Target, a DUF771 domain-containing protein from Ligilactobacillus: MQALKAEVTIQVPENMVLVDKTEYLALKEQPELGKIWTVADMNRELGLRKGLDWLRWFLRRNKAEIKDWCNISDLESGKQRYRIKPSGARKWFEENALKIDWDEPLPK

Starting binder, a 116-residue nanobody (VHH): QLQLVESGGGLVQAGGSLRLSCTASGSVDYMGWFRQGPGKEREFVAYIYWNAGRTYYADSVKGRFTISRDNAKNTLYLQMNSLKSEDTAVYYCAAIAKEHIYHTVWGKGTRVTVSS

This is the structural model for those sequences.
């Protein structure tokens, strides 16, 4: 039986850091996991600074794109409140923000 | 009143490079570049989510253009490499301002002409 063992020193690149795996997983645990937002919550948490009627109108216009994180299909009855998944909203707005016409006026 | 000041446009031969700059006078959440070629609609090029530094690119420029920021100078850069004639356009800086109401601010544009 022959085995060779070597000890090596691996330098962490200057653009990287080493972290404890447990600490890393704790940082990734989202404080928003399991939370559901209203439109007002979304406006506040994302810092959009828009009128709530504008946001409701905007969400309805984008039904197909947002259905994975907003209960937009259930709202047609008028009996249900907006239920928005924080992570989906954050990702979608981050990916689309500069493409949105934020200055478009409400119809009516 | 957020203001955006662009620079760096010019004439360049195909295969060449240019670097565009855009300096913002105040805080932004997102900042990026659009372009409008002759007879075409304005199209998205690239942008940065400012606080996180995450970048997004149009498919037509991936691998050739690099967007970056300098937080200290409040300045956005677009490094354009391997330029093609179809990159000829007026390039506009755009930003979402952190003012009272969330809105988009546009620069005046800087012209890029790629000659064959």
């Amino acid at each position: 039986m022959q085995a060779l063992k070597a000890e090596v020193t691996i330098q962490v690149p200057e653009n990287m850091v080493l972290v404890d795996k447990t600490e890393y997983l704790a940082l990734k645990e989202q404080p928003e996991l399991g939370k559901i937002w209203t439109v007002a919550d979304m406006n506040r948490e994302l810092g959009l600074r828009k009128g709530l009627d504008w946001l409701r109108w905007f969400l309805r216009r984008n039904k197909a794109e947002i259905k994975d994180w907003c209960n937009i299909s259930d709202l047609e009855s008028g009996k249900q409140r907006y239920r928005i998944k924080p992570s989906g909203a954050r990702k979608w707005f981050e990916e689309n923000a500069l493409k949105i016409d934020w200055d478009e006026p409400l119809p009516k | 009143q957020l203001q955006l000041v662009e620079s760096g446009g010019g004439l360049v031969q195909a295969g060449g490079s240019l670097r565009l700059s855009c300096t913002a006078s105040g805080s932004v959440d997102y900042m990026g570049w659009f372009r409008q070629g002759p007879g075409k609609e304005r199209e998205f090029v690239a942008y940065i989510y400012w606080n996180a530094g995450r970048t997004y690119y149009a498919d037509s420029v991936k691998g050739r253009f690099t967007i970056s920021r300098d937080n200290a100078k409040n300045t956005l850069y677009l490094q354009m490499n391997s330029l093609k004639s179809e990159d000829t356009a007026v390039y506009y800086c755009a930003a979402i301002a952190k003012e009272h109401i969330y809105h988009t601010v546009w620069g005046k544009g800087t012209r890029v002409t790629v000659s064959s």

The site comprises a helical stretch of the target, F93 to K99, the loop after it, I100 to D103, and a separate segment, L46 to K50. The binder's CDR1 and CDR2 face the helix around target E94, framework residues meet target L98 and K99, and CDR3 reaches the loops. Numbering is sequential along each chain and follows no antibody scheme. None of these binders has been made or assayed, and all structures and binding effects are predictions. Each design derives from the best one so far, called the parent, and all mutations are in the binder.

The Y30E+Y47K design is predicted to underperform the parent in binding. In the parent, Y30 of CDR1 rests against target E94 and A97, while Y47, at the start of CDR2, hydrogen bonds to the backbone of target E94, E95 and N96. The mutant has no reliable pose. Charged side chains may be poor substitutes for rings lying against the helix, but the two mutations cannot be judged separately.

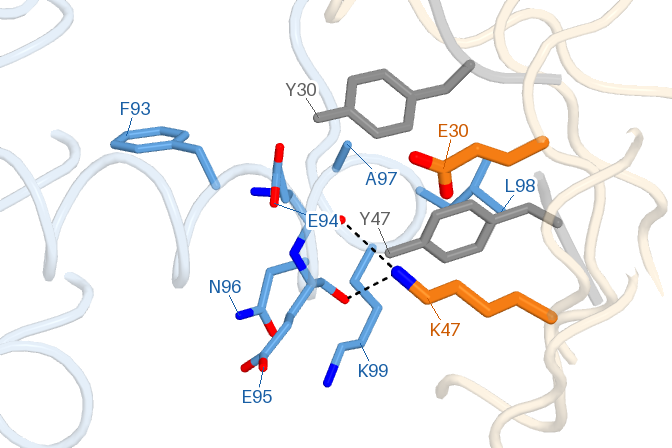
Y30E+Y47K beside target F93 to K99, with old side chains in gray, new ones in orange and target residues in blue. These views use one predicted model apiece and draw its polar contacts as dashes; the discussion ignores those that don't recur across predictions.

The binder with Y47F+I101G is expected to bind more avidly than the parent. Without the hydroxyl, F47 loses the backbone hydrogen bonds but still lies against target E95 and L98. In CDR3, I101 only grazes target R49, and G101 grazes L48 and R49, while the adjacent binder Y102 exchanges contact with target K50 for G47. Glycine may let the loop settle more comfortably, although neither mutation is isolated. Both are carried forward.

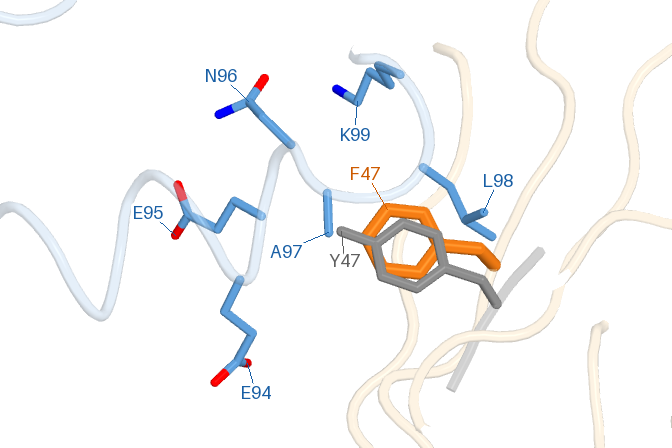
Y47F beside target E94 to K99.

F47A+E99D leaves predicted binding about flat against the parent. A47 gives up the ring's packing against target E95 and L98, keeping only a marginal contact with L98. Binder D99 preserves the hydrogen bond to target R49, which is made through the binder's backbone. The contacts do not explain why removing the ring shows no net cost. The parent is retained.

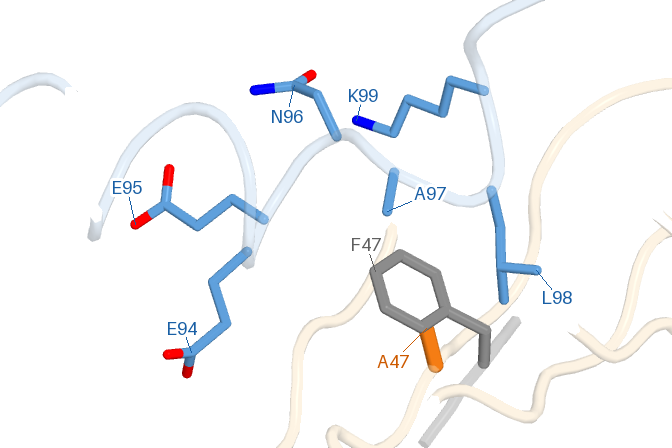
F47A beside target E94 to K99.

In modelled binding, the D29R design outperforms the parent. D29, in CDR1, has no persistent target contact, and R29 only brushes target L46 and G47. The backbone hydrogen bond from binder E99 to target R49 is lost. Such light contact hardly explains the gain, which may instead reflect the replacement of a negative charge by a positive one near a site bearing acidic residues such as target E94 and E95. This design becomes the parent.

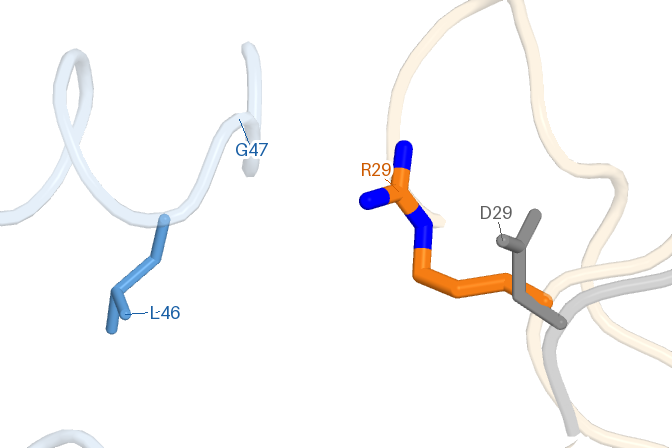
D29R beside target L46 and G47.

With F47Y+H100G, the binder is predicted to bind more avidly than the parent. The restored tyrosine hydrogen bonds to the backbone of target E94, E95, N96 and A97, and its packing shifts from E95 and L98 to L98 and K99. A hydroxyl suits the end of a helix, where backbone carbonyls lack their usual partners. Binder position 100 remains at the fringe of target R49. The hydrogen bonds, a more flexible CDR3 or both could be responsible, and both mutations are kept.

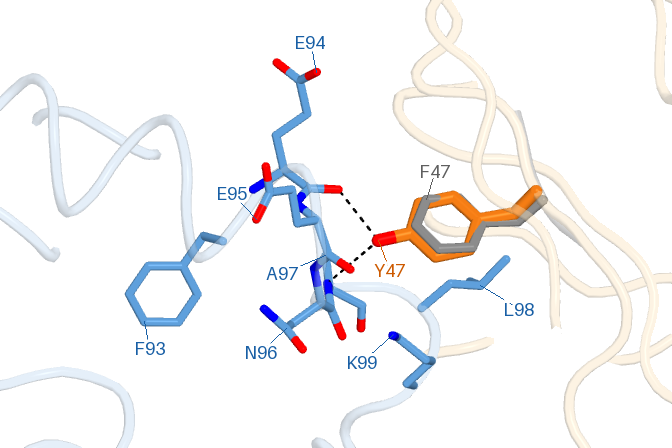
F47Y beside target F93 to K99.

A94E+G100Y sends predicted binding far below the parent's. Binder A94, at the base of CDR3, sits against target L98, whereas G100 only skims target R49. The mutant cannot be placed with confidence. Glutamate would plausibly force bulk and charge against the leucine, and tyrosine may also restrict the loop. Neither mutation is kept.

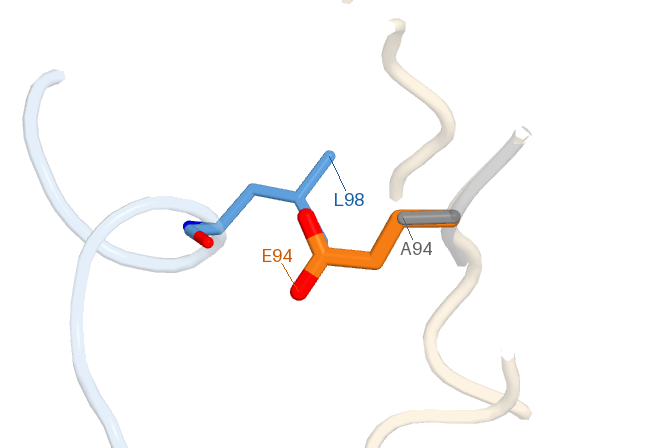
A94E beside target L98, with the mutant laid onto the parent's pose.

The computed binding of the A95L+K98A design roughly parallels the parent's. Binder position 95 has only glancing contact with target L98 as either alanine or leucine, and binder position 98 has no lasting target contact as either lysine or alanine. Both CDR3 side chains appear peripheral to the interface. The parent is unchanged.

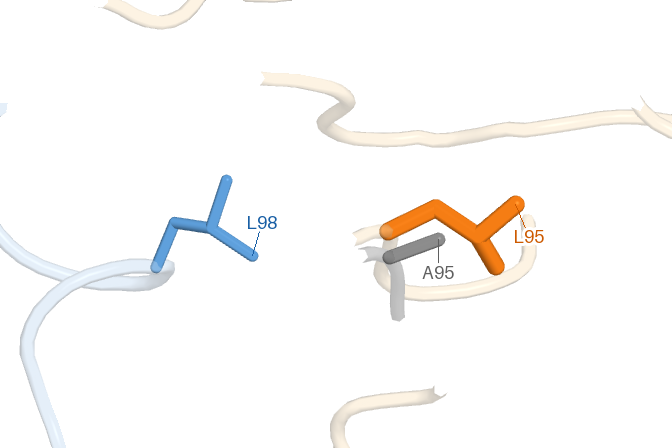
A95L beside target L98.

The binder carrying R29L+Y102A is expected to bind less avidly than the parent. L29 loses the arginine's charge and its light contact with target L46 and G47. In CDR3, Y102 lies against target G47, L48, A97 and W102. A102 keeps the backbone-to-backbone hydrogen bond with target L48 and still meets L48 and W102, but no longer packs against G47 or A97. Binder Y47 also loses its bond to target A97. Either mutation could account for the decline, and the parent stands.

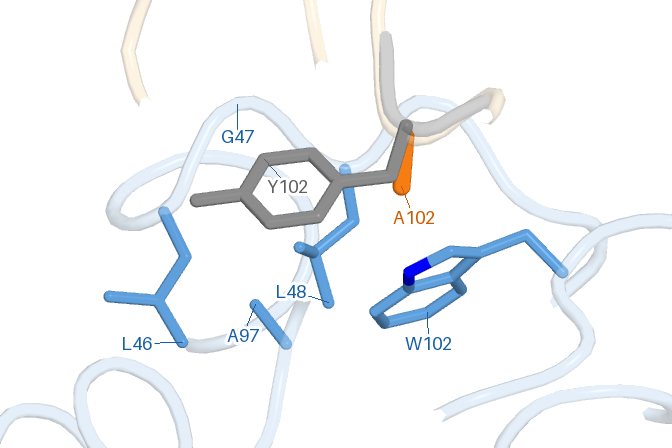
Y102A beside target L46, G47, L48, A97 and W102.

With G101Y, predicted binding is sharply down against the parent. G101 lightly touches target G47, L48 and R49, whereas the tyrosine packs against R49. Elsewhere, binder Y47 loses its hydrogen bond to target A97 and trades contact with K99 for E95. Added local contact thus accompanies a much poorer result. Because this mutation stands alone, it suggests that the loop needs the small size or backbone freedom of glycine, which is retained.

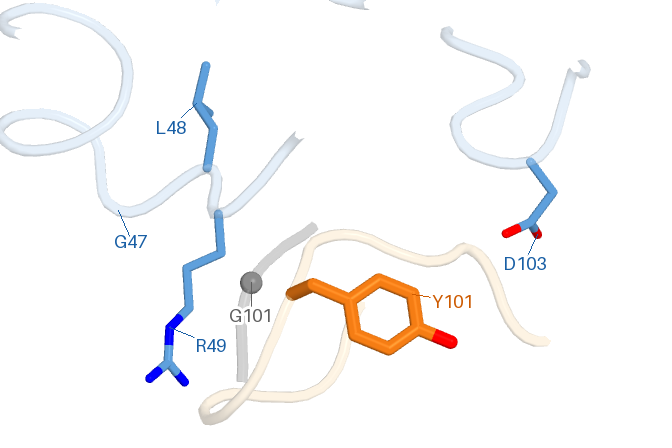
G101Y beside target G47, L48, R49 and D103.

The Y47V+Y49R design is predicted to underperform the parent by a wide margin. No dependable pose emerges, but valine cannot supply the hydrogen bonds that Y47 makes to the target helix. Arginine removes the CDR2 ring that rests on target E94, and its complementary charge does not rescue the pair. Both mutations are dropped.

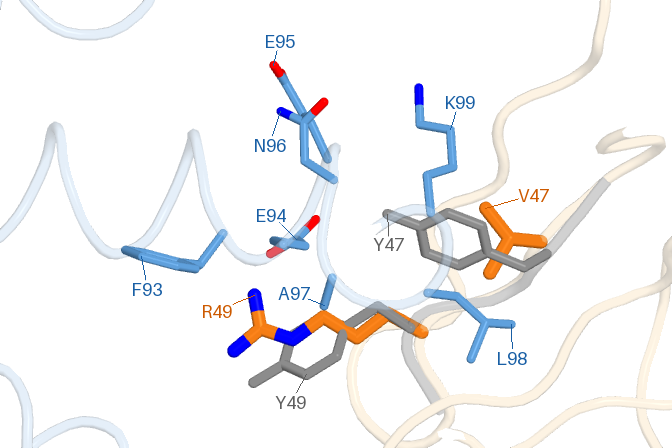
Y47V+Y49R beside target F93 to K99, with the mutant laid onto the parent's pose.

The binder with Y30R+R54K is expected to bind far less avidly than the parent. In the parent, Y30 covers target E94 and A97, and R54 of CDR2 forms a salt bridge with the same glutamate. The mutant's placement is uncertain. Lysine keeps the charge but lacks arginine's reach and broad hydrogen-bonding group, so lost ring packing, a poorer salt bridge or both may contribute. The parent is retained.

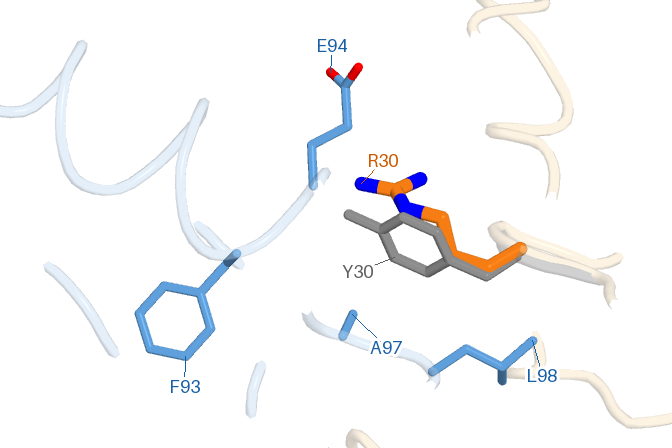
Y30R beside target F93, E94, A97 and L98, with the mutant laid onto the parent's pose.

Y102V+T104M brings computed binding far below the parent's. Binder Y102 spans the target's helix and both loops, while T104 skirts target L98, I100, W102 and D103. The mutant yields no trustworthy pose. A short, branched valine may fail to bridge these surfaces, and the longer methionine may crowd the interface edge. Neither is carried forward.

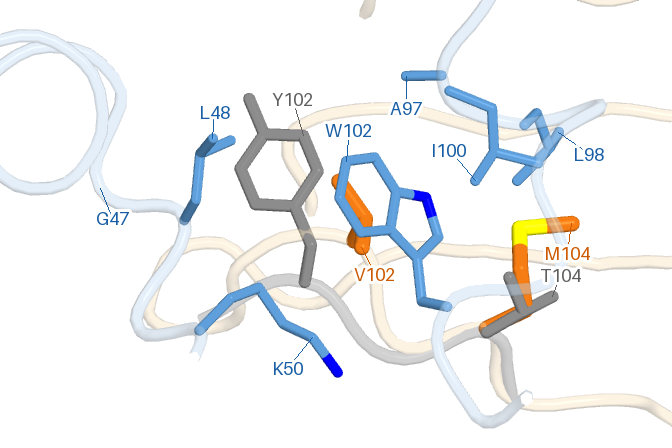
Y102V+T104M beside target G47, L48, K50, A97, L98, I100 and W102, with the mutant laid onto the parent's pose.

In predicted binding, the I96L+Y102W design greatly underperforms the parent. Binder L96 contacts target A97 and L98, as the isoleucine does. The new tryptophan keeps the backbone bond with target L48 and the packing against target L48, A97 and W102, and replaces packing against G47 with a hydrogen bond to its backbone. Binder Y47 gains contact with target E95. These contacts do not explain the loss, though a subtler mismatch of shape is possible. The parent stands.

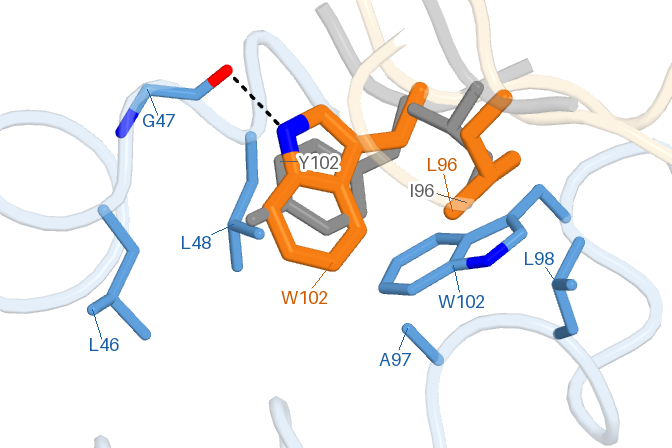
I96L+Y102W beside target L46, G47, L48, A97, L98 and W102.

With Y30K+G100Y, the binder is predicted to bind much less avidly than the parent. Lysine removes the ring lying on target E94 and A97, tyrosine adds bulk near target R49, and the mutant's contacts cannot be assigned reliably. Both Y30 replacement and G100Y recur from earlier unfavorable pairs, but their shares remain unresolved. The parent is unchanged.

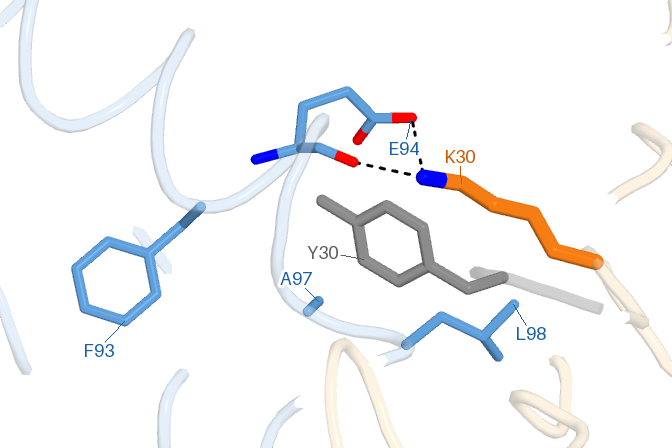
Y30K beside target F93, E94, A97 and L98.

Y47N+R54Y leaves modelled binding steeply down against the parent. N47 still hydrogen bonds to the backbone of target E94 and E95 and contacts L98, but loses the bonds to N96 and A97 and the packing against K99. Y54 rests on target E94 without a salt bridge. Binder F34 gains contact with target K99, and binder Y102 exchanges its backbone bond with target L48 for a bond to the backbone of L46. Lost charge pairing and shorter reach at position 47 are both plausible causes, and neither mutation is kept.

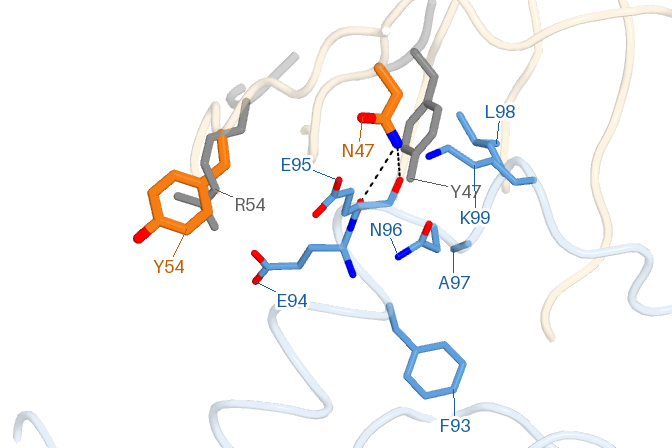
Y47N+R54Y beside target F93 to K99.

The Y30K+Y49H design is predicted to fall far short of the parent in binding. Both tyrosines lie against target E94 in the parent, and Y30 also meets target A97. No convincing pose is obtained for the mutant. A flexible lysine and a smaller, more polar histidine may cover this face of the helix poorly. The parent is retained.

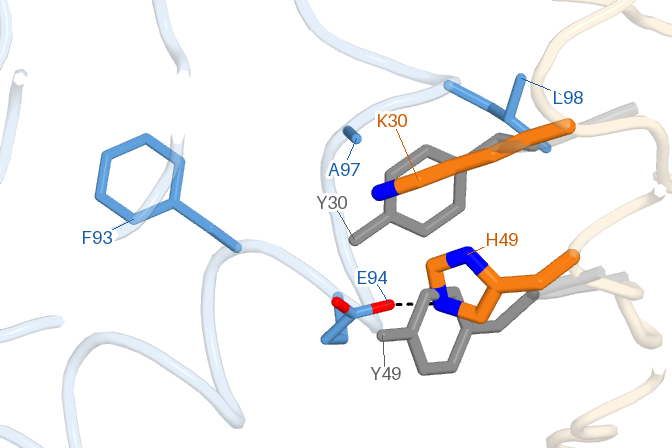
Y30K+Y49H beside target F93, E94, A97 and L98.

The best design of the series carries D29R+H100G+I101G relative to the start, with position 47 back at tyrosine. It is predicted to bind far better than the starting binder, and its interface is modelled with moderate confidence.

Best design: QLQLVESGGGLVQAGGSLRLSCTASGSVRYMGWFRQGPGKEREFVAYIYWNAGRTYYADSVKGRFTISRDNAKNTLYLQMNSLKSEDTAVYYCAAIAKEGGYHTVWGKGTRVTVSS

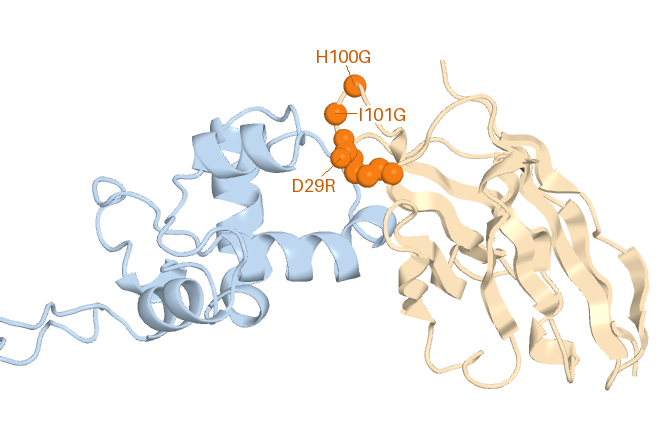
The whole final complex, with the target in pale blue, the binder in pale orange and the side chains that differ from the start as orange spheres.

The predictions favor a binder that covers the target helix with aromatic rings and well-placed polar groups. Binder Y30, Y49 and Y56 surround target E94, with a hydrogen bond from Y56 and a salt bridge from R54. Binder Y47 engages the helix backbone, although designs with phenylalanine or alanine there suggest that it is not indispensable. Target L98 is met by nonpolar side chains, namely binder F34, I96 and the small A94, and target K99 by binder F44. In CDR3, Y102 links the helix to target G47, L48 and W102, and binder H103 hydrogen bonds to target D103.

At the interface edge, single mutations favor arginine over aspartate at binder position 29 and glycine over tyrosine at 101, while glycine at 100 is supported only in combination. The clearest thing to avoid is a bulky residue at 101. On the weaker evidence of paired mutations, the predictions also disfavor charged residues at binder positions 30 and 94, lysine, valine or asparagine at 47, tyrosine at 100, and replacement of Y49, R54 or Y102.